# A minibinder for Actinomycetes thymidylate kinase

The target is thymidylate kinase from Actinomycetes: MARLDWAGGYDTIVFEGCDGAGKTTLAGATAQHTNADLIHSALTPPSTDLVTTYNCLLDRTGRLVFDRCFLSELVYGPLYRGHTRLTYQHMDTLVRRVVARNGVFVHVTAPAAEIRRRLAARGEHQLPDLEEIALICDRYDELFRAVRTMAEVLLITTDHPDVDA

The starting binder is: GLPEDVDFSDPEEARRAAAAFRRAVEEARRRSAGYPSAGSPLHRLNVIDWALESDSFTAARKAELYREGVEILERLAQ

The two are predicted to dock like this:
């Protein structure tokens, strides 16, 4: 289990990464450790105004831990919808909002083969192949390189098999 | 039309083919009444589109994926 001593220094912690990389487990443990509100970002209808949605979430008082956030739209939107509902300028603004809340981003990743094994263990009906998982991971790498120019980003690699991840 | 006989080991040919492929996928999406589900031809086209821009794929693999993508686009145009 990853050590969580670092988490107490932040008022907002955002976990992001490929589905199957271990975000939900880490976010839950982190929220418990810091007594933070845990926010799970669910799939939203295509018409959802994501800028307003995330601004409202970031207006909440107290410590927040996000299990997935607006970065997921920039990765999964093009893949499943052919477009994003957020621009890179929207991303920059929302990242600065996280920073203004004494925030940190946590990039959660694992080898593509381990991610695929974890997704298969969940009983996923439409399992992405290794090439698709690798592309998603590459996209997160690219996004976090951009985020790192504006915000602190911590990397956590979850390379141990975890059937509940 | 999409370029034929693309040499993906030539960066300029690869870039031009990837850009043309992206435009064709965008047109196919505009003609669709709905958005792709996992496993659909449009979803596969989105994956290929990303792969052609990625540095993680060999020229040979990009050529295979490009040919697959062209085949899908031809079927969708029928």
């Amino acid at each position: 289990m990853a050590r969580l001593d670092w988490a107490g220094g932040y008022d907002t912690i955002v976990f992001e990464g490929c589905d199957g990389a271990g975000k939900t487990t880490l976010a839950g443990a982190t929220a418990q450790h810091t007594n933070a509100d845990l926010i799970h970002s669910a799939l939203t209808p295509p018409s959802t105004d994501l800028v307003t949605t995330y601004n409202c979430l970031l207006d909440r008082t107290g410590r927040l831990v996000f299990d997935r956030c607006f970065l997921s739209e920039l990765v999964y939107g093009p893949l499943y919808r052919g477009h994003t509902r957020l621009t890179y300028q929207h991303m920059d603004t929302l990242v600065r909002r996280v920073v203004a809340r004494n925030g940190v981003f946590v990039h959660v990743t694992a080898p593509a083969a381990e991610i695929r094994r974890r997704l298969a263990a969940r009983g996923e009906h439409q399992l992405p192949d290794l090439e698709e998982i690798a592309l998603i991971c590459d996209r997160y790498d690219e996004l976090f390189r951009a985020v790192r120019t504006m915000a602190e980003v911590l990397l956590i690699t979850t390379d141990h098999p975890d059937v509940d991840a | 039309g999409l370029p034929e006989d693309v040499d993906f080991s030539d960066p300029e040919e690869a870039r031009r083919a990837a850009a043309a492929f992206r435009r064709a996928v965008e047109e196919a999406r505009r003609r669709s009444a709905g958005y792709p589900s996992a496993g659909s031809p449009l979803h596969r086209l989105n994956v290929i589109d990303w792969a052609l821009e990625s540095d993680s794929f060999t020229a040979a693999r990009k050529a295979e994926l490009y040919r697959e993508g062209v085949e899908i686009l031809e079927r969708l145009a029928q």

None of these binders has been made or tested; their structures and binding effects are all computed.

## Around the target's Y80 and L135

Q: Could the binder mutations R29H+Y35V boost affinity for the target?

A: Yes, a large gain is predicted. On helix 1, R29 only rests against the target's G82; H29 keeps that contact and hydrogen-bonds to the backbone of target R81. In the following loop, V35 gives up the tyrosine's packing on R81, while binder N46 gains packing on target L79. The new hydrogen bond is a plausible cause, though neither mutation is tried alone. This mutant becomes the parent, the best design so far.

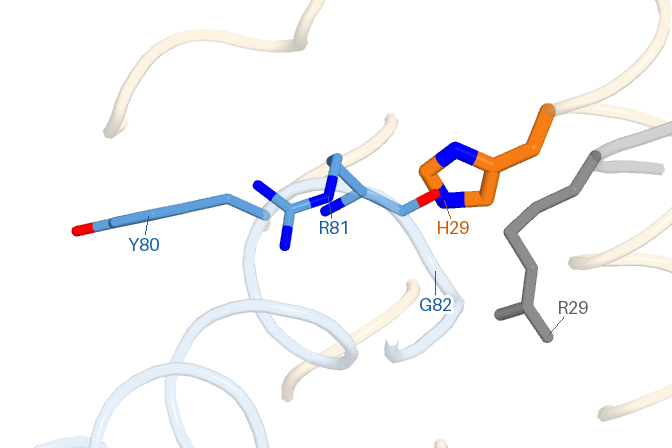
R29H near target Y80, R81 and G82, with the old side chain gray, the new one orange and target residues blue. Throughout, dashed lines are the polar contacts of just the one model drawn; the text counts only contacts that most of the models share.

Q: With V35Y+P36A+W50A, would the binder hold the target more firmly?

A: Yes, more firmly, the prediction says. The restored Y35 packs on target Y80. Unlike proline, A36 has a backbone NH to donate, and it forms a backbone-to-backbone hydrogen bond with Y80. On helix 2, W50 covers target V75, P78, L79, L135, I136 and R139, whereas A50 reaches only L135. Either the loop's gains outweigh that loss or tryptophan's bulk is no asset. All three mutations carry forward.

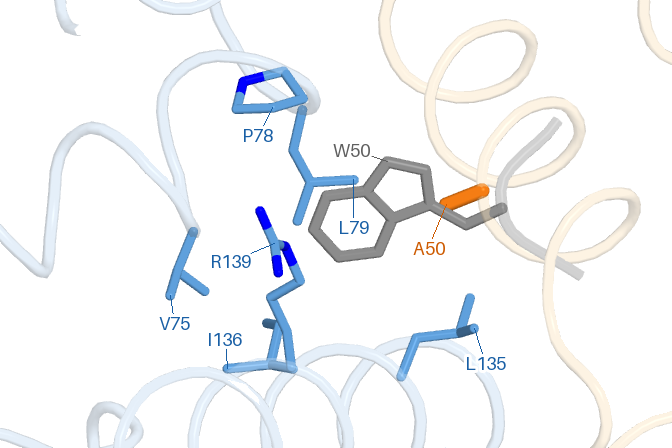
W50A beside target V75, P78, L79, L135, I136 and R139.

Q: In what direction, if any, would H29R+A36P+A38R+A50H move binding?

A: Sharply downward, as modelled. R29 and P36 forfeit the hydrogen bonds to the target backbone at R81 and Y80, and binder N46 loses its bond to target P78. The loop residue R38 gains a hydrogen bond to target Y80 and a salt bridge with E132, and H50 adds packing on P78, but the backbone bonds seem to matter more. The parent stays.

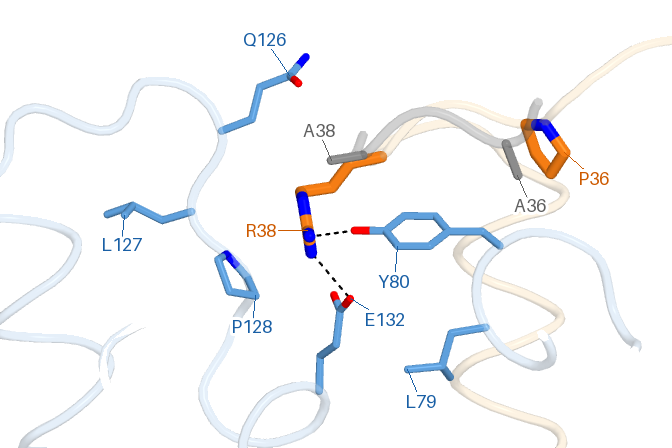
A38R and A36P with target L79, Y80, Q126, L127, P128 and E132.

Q: Could Y35D+A36P+N46Y+F57Y strengthen binding?

A: No, weaker binding is predicted. D35 only grazes target Y80, and P36 again removes the backbone bond. On helix 2, N46's small amide hydrogen-bonds to the backbone of target P78 and L79; tyrosine merely packs on L79 and G82. The loop residue Y57 lies against target E131 as phenylalanine does. The lost hydrogen bonds are the likely cost, and the parent is kept.

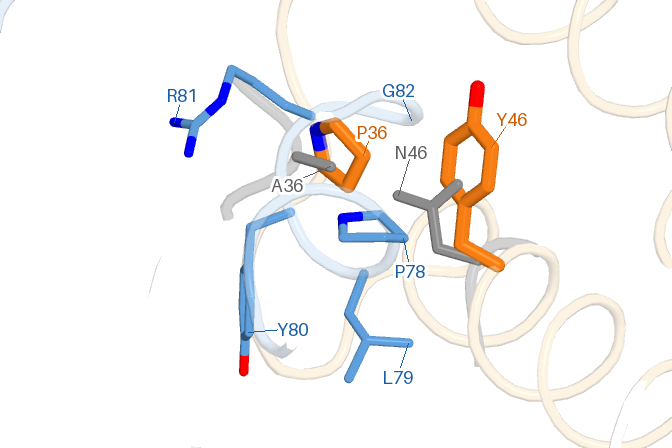
N46Y and A36P beside the target stretch from P78 to G82.

## The binder's loops and helix 2

Q: Had the parent carried D5E+D55P, would it grip more tightly?

A: No, about as tightly as before in the model. Neither loop position makes steady contact with the target before or after, which fits the unchanged outcome. The mutations are not kept.

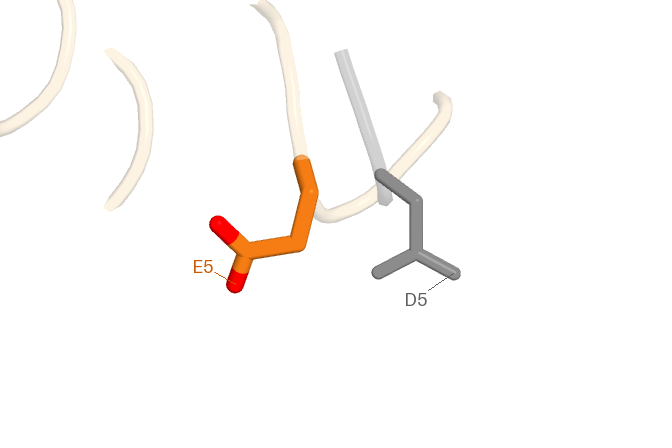
D5E, with no target residue close enough to draw.

Q: Which way, if any, would A33G+S37P+A38R+A50V shift binding?

A: Upward, by prediction. Where A38 barely reaches the target, R38 packs along Q126, L127 and P128, hydrogen-bonds to Y80 and the Q126 backbone, and forms a salt bridge with E132. A long, positive side chain suits this acidic neighborhood. V50 extends packing from target L135 to L79 and R139. In the loop, G33 makes no steady contact and P37 brushes Y80; binder H43 loses some packing on E132.

Arginine probably contributes, now that H29 and A36 accompany it, but its share is not isolated. This mutant is the new parent.

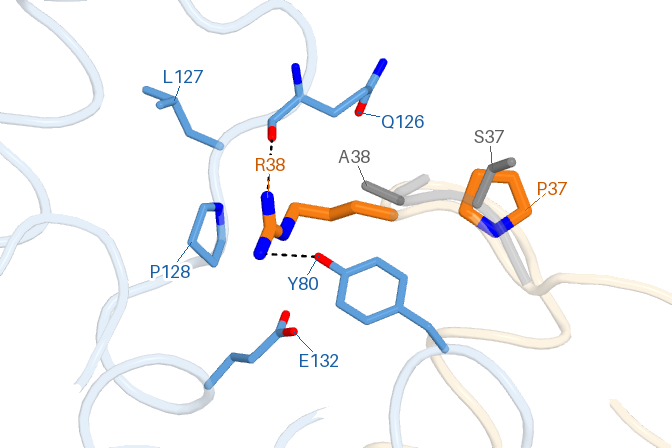
A38R and S37P with target Y80, Q126, L127, P128 and E132.

Q: Could V50A+A51I raise affinity?

A: No, predicted binding stays level. A50 lets go of target L79 but keeps L135 and gains a backbone hydrogen bond involving R139. Next door on helix 2, I51 packs on L135, which alanine hardly reaches. The changes may offset each other, or each may matter little. The parent stands.

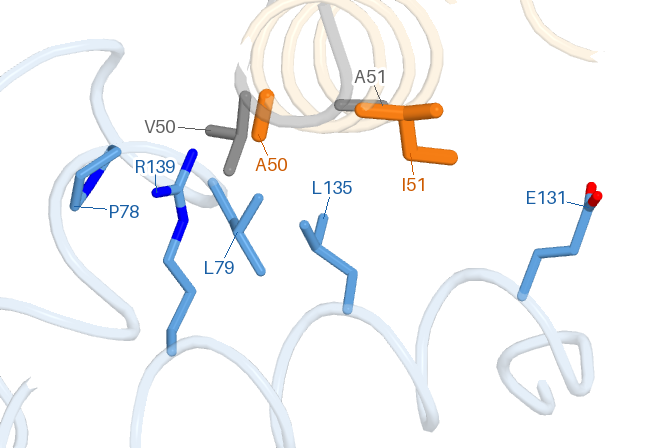
V50A and A51I near target P78, L79, E131, L135 and R139.

## Helix 1 and the contacts around the target's E132

Q: Would E26R+S32F+S40T give the binder a firmer hold?

A: No, the computed hold is about the same. On helix 1, R26 just skims target G82 and F32 finds no steady partner; nor does T40 in the loop. Binder A36 loses packing on target Y80 without evident cost. These positions seem peripheral, and the parent is unchanged.

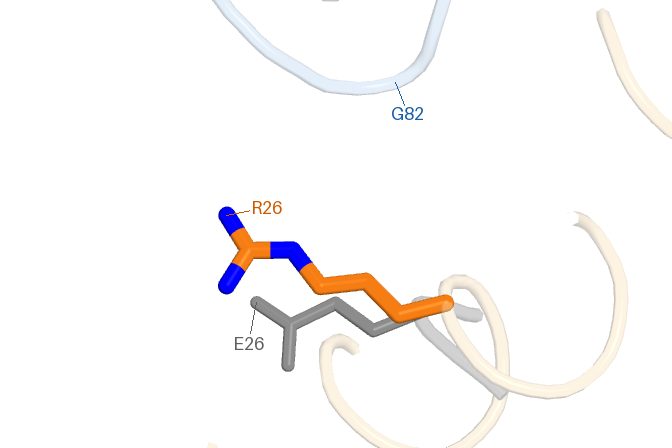
E26R beside target G82.

Q: Where would Y35L+P37N+H43Y+R61Q take binding?

A: Far downward in the prediction. On helix 2, H43 links the target's L79 backbone and E132 through hydrogen bonds; the longer tyrosine keeps only the E132 bond. On helix 3, neutral Q61 loses the salt bridge to target E131, although binder R44 picks one up. L35 still packs on target Y80, N37 has no steady contact, and binder N46 loses hold of target P78. Weaker anchoring to the target backbone may explain the drop. The parent remains.

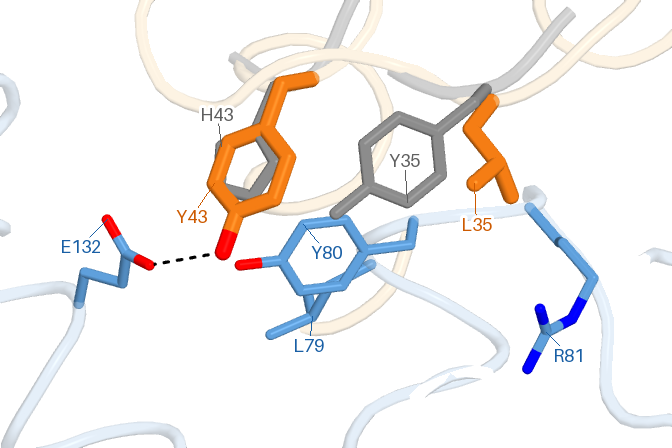
H43Y and Y35L with target L79, Y80, R81 and E132.

Q: Could R38T+H43I improve binding?

A: No, a large loss is predicted. Short, uncharged T38 retains only packing on target Q126. I43 packs on Y80, but its hydrocarbon side chain cannot hydrogen-bond to L79 or E132. Both residues thus release E132, and binder H29 and Y35 lose packing too, suggesting that the surrounding interface loosens. Neither mutation is kept.

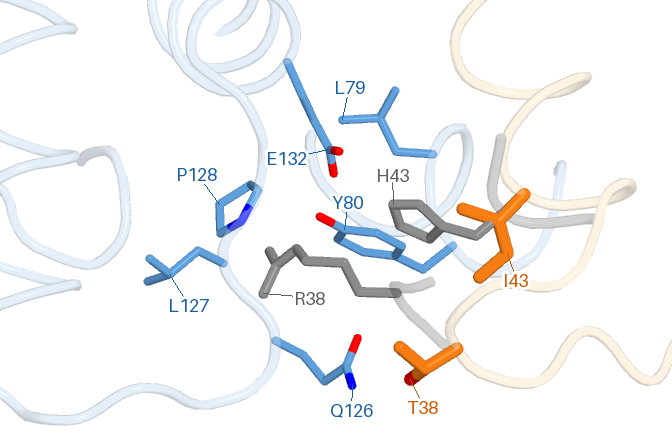
R38T and H43I near target L79, Y80, Q126, L127, P128 and E132.

Q: Had the parent carried H29W+A36L+H43L, would it hold on more firmly?

A: No, it is predicted to hold far less firmly. The mutant cannot be placed reliably on the target, so its contacts are unknown. Leucine lacks H43's polar nitrogens, and the larger residues at 29 and 36 might disturb the bonds to target R81 and Y80. The parent stays.

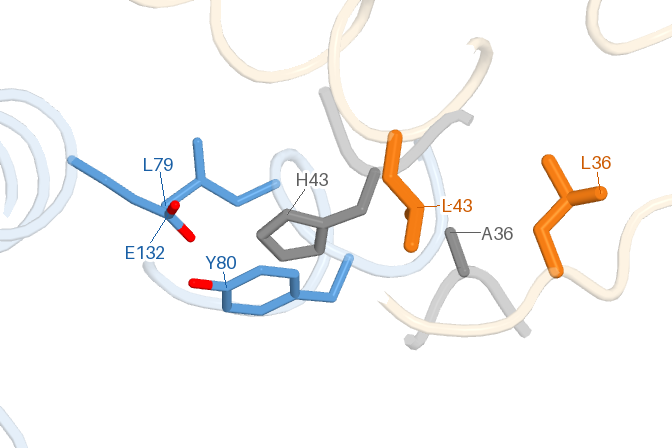
H43L and A36L with target L79, Y80 and E132.

Q: In what direction, if any, would G34L+R38M+N46D+A51S move binding?

A: Steeply downward, as computed, again without a trustworthy pose. Methionine has much of R38's reach but no charge for target E132. Aspartate matches N46's size but cannot donate hydrogen bonds to backbone carbonyls at target P78 and L79. These are chemical inferences, and changing G34 and A51, which only brush target Y80 and L135 respectively, could also contribute. The parent is retained.

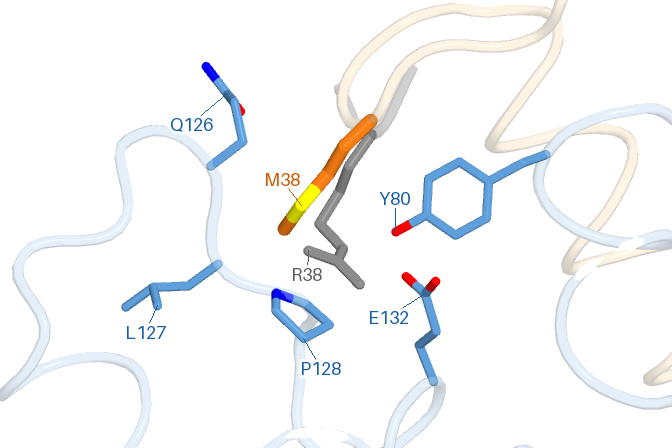
R38M, with the mutant laid onto the parent's pose, near target Y80, Q126, L127, P128 and E132.

## Around the target's D129 and E131

Q: Could R44Y+A51Q boost affinity?

A: No, predicted affinity falls greatly. R44, on helix 2, forms a salt bridge with target D129, whereas Y44 makes no steady contact. Q51 packs on target L135, and binder N46 loses packing on P78. The missing salt bridge is the natural suspect, though polar glutamine may also suit leucine poorly. The parent stands.

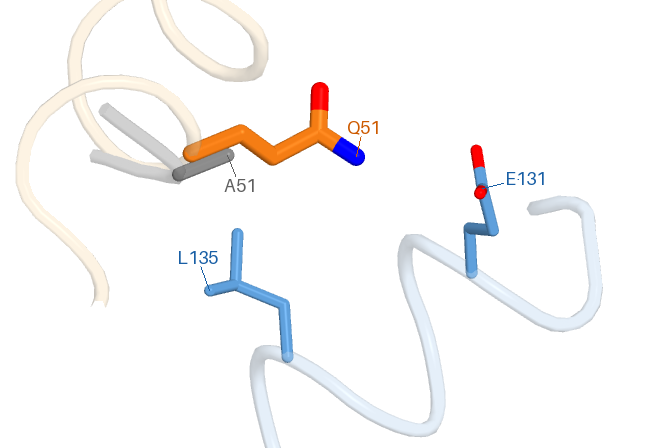
A51Q beside target E131 and L135.

Q: With A36P+R38H+H43F+R44F, would the binder cling more tightly?

A: No, far less tightly in the model, which yields no dependable placement. Proline removes the NH available to target Y80, and histidine is shorter than R38 and mostly neutral. Phenylalanine can supply neither H43's hydrogen bonds nor R44's charge for target D129. Any of these could be responsible, and none carries forward.

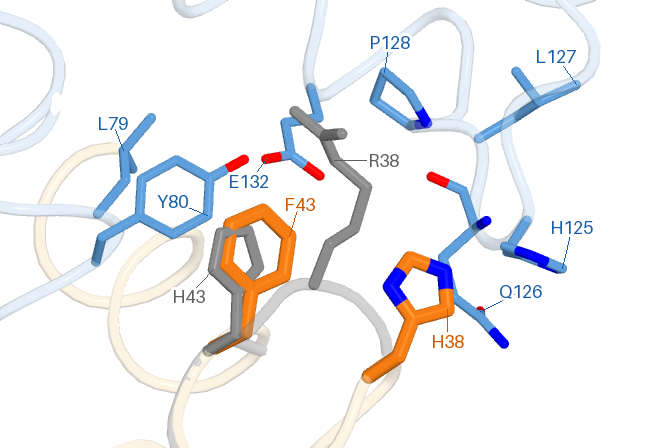
R38H and H43F, with the mutant laid onto the parent's pose, near target L79, Y80, H125, Q126, L127, P128 and E132.

Q: Which way, if any, would Y35A+F57E push binding?

A: Downward, by prediction. A35 is too short to keep tyrosine's packing on target Y80. F57 lies against target E131 and L135; glutamate leaves L135 and brings a negative charge close to E131. Binder V50 also loses L79 and L135, although A51 gains L135. Repulsion and thinner packing could both contribute. The parent is kept.

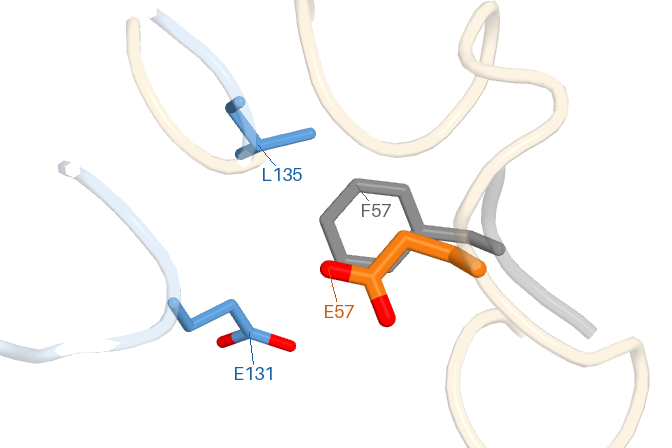
F57E beside target E131 and L135.

## The target's P78 to G82 stretch and the patch by L135

Q: Could H29Q+A36P+R38A+N46S strengthen binding?

A: No, much weaker binding is expected. Q29 and S46 are polar, yet neither reproduces the hydrogen bonds to the target backbone, which suggests that length and shape matter. P36 loses its bond to target Y80, and A38 gives up the arginine's bonds and salt bridge. New packing, including binder Y35 on target R81, apparently cannot compensate. The parent stays.

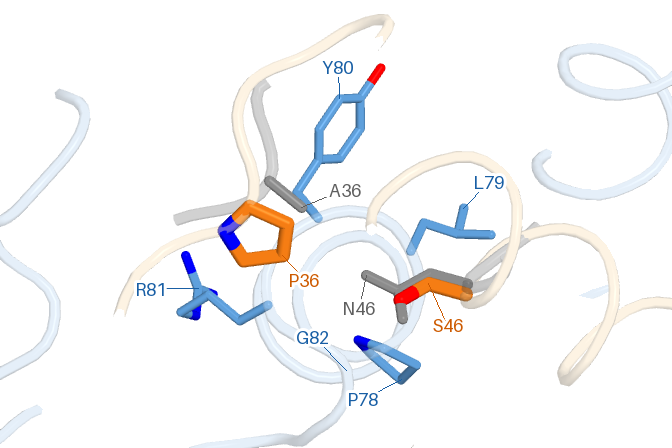
N46S and A36P along target P78 to G82.

Q: Had the parent carried S32F+V50A, would its hold be firmer?

A: No, the predicted hold is about the same. F32 again has no steady contact. A50 keeps target L135 while giving up L79 and R139, so valine's extra packing seems dispensable, in line with V50A+A51I. The parent is unchanged.

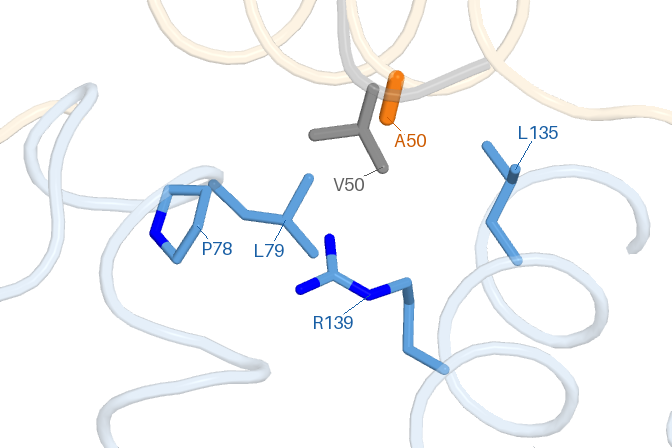
V50A with target P78, L79, L135 and R139.

Q: In what direction, if any, would H29Q+A36P+R38A+V50W move binding?

A: Far downward, as modelled. W50 spreads across the target patch again, adding V75, P78 and I136. But Q29, P36 and A38 lose the hydrogen bonds to target R81, Y80 and Q126, along with the E132 salt bridge. The same three mutations fare very poorly alongside N46S, so tryptophan need not be harmful; its broad packing does not rescue them. The parent is retained.

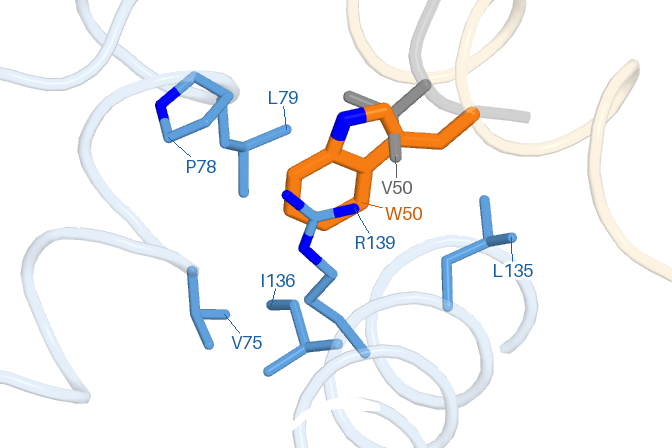
V50W against target V75, P78, L79, L135, I136 and R139.

## What the target wants from a binder

The best design is the mutant made by A33G+S37P+A38R+A50V. It differs from the start by R29H+A33G+P36A+S37P+A38R+W50V and is predicted to bind far better, with a confidently modelled interface.

Its sequence is: GLPEDVDFSDPEEARRAAAAFRRAVEEAHRRSGGYAPRGSPLHRLNVIDVALESDSFTAARKAELYREGVEILERLAQ

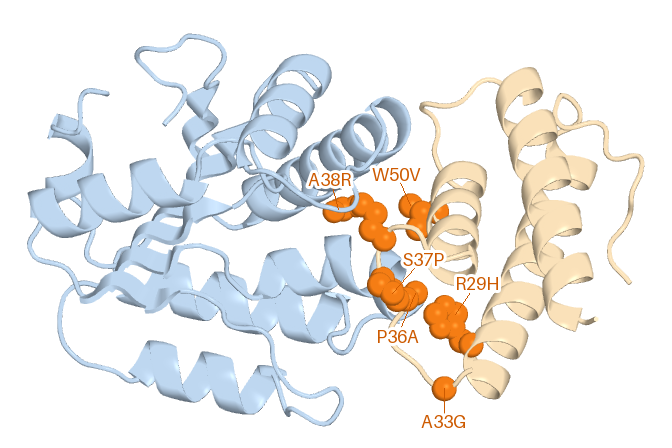
The final complex, with the target pale blue, the binder pale orange and side chains that differ from the start as orange spheres.

Mutations always come in groups here, so single-position lessons are inferences. The predictions favor hydrogen bonds to the target's backbone from P78 to R81: histidine at binder positions 29 and 43, asparagine at 46, and a small residue with a free backbone NH at 36. They also favor positive charge facing the target's acids, with binder R38 at E132, R44 at D129 and, less certainly, R61 at E131.

Packing supports this polar network. Binder Y35 rests on target Y80, and F57 on E131 and L135, while alanine or valine appears sufficient at 50. Binder V47 on target E132 and S56 on D138 also make contact but are never varied.

The predictions disfavor proline at binder position 36, replacing H43 with hydrophobic or larger aromatic residues, removing the charge at 38 or 44, and placing an acid at 57. Added bulk at 50 does not appear to replace lost hydrogen bonds, and changes away from the interface offer no predicted gain.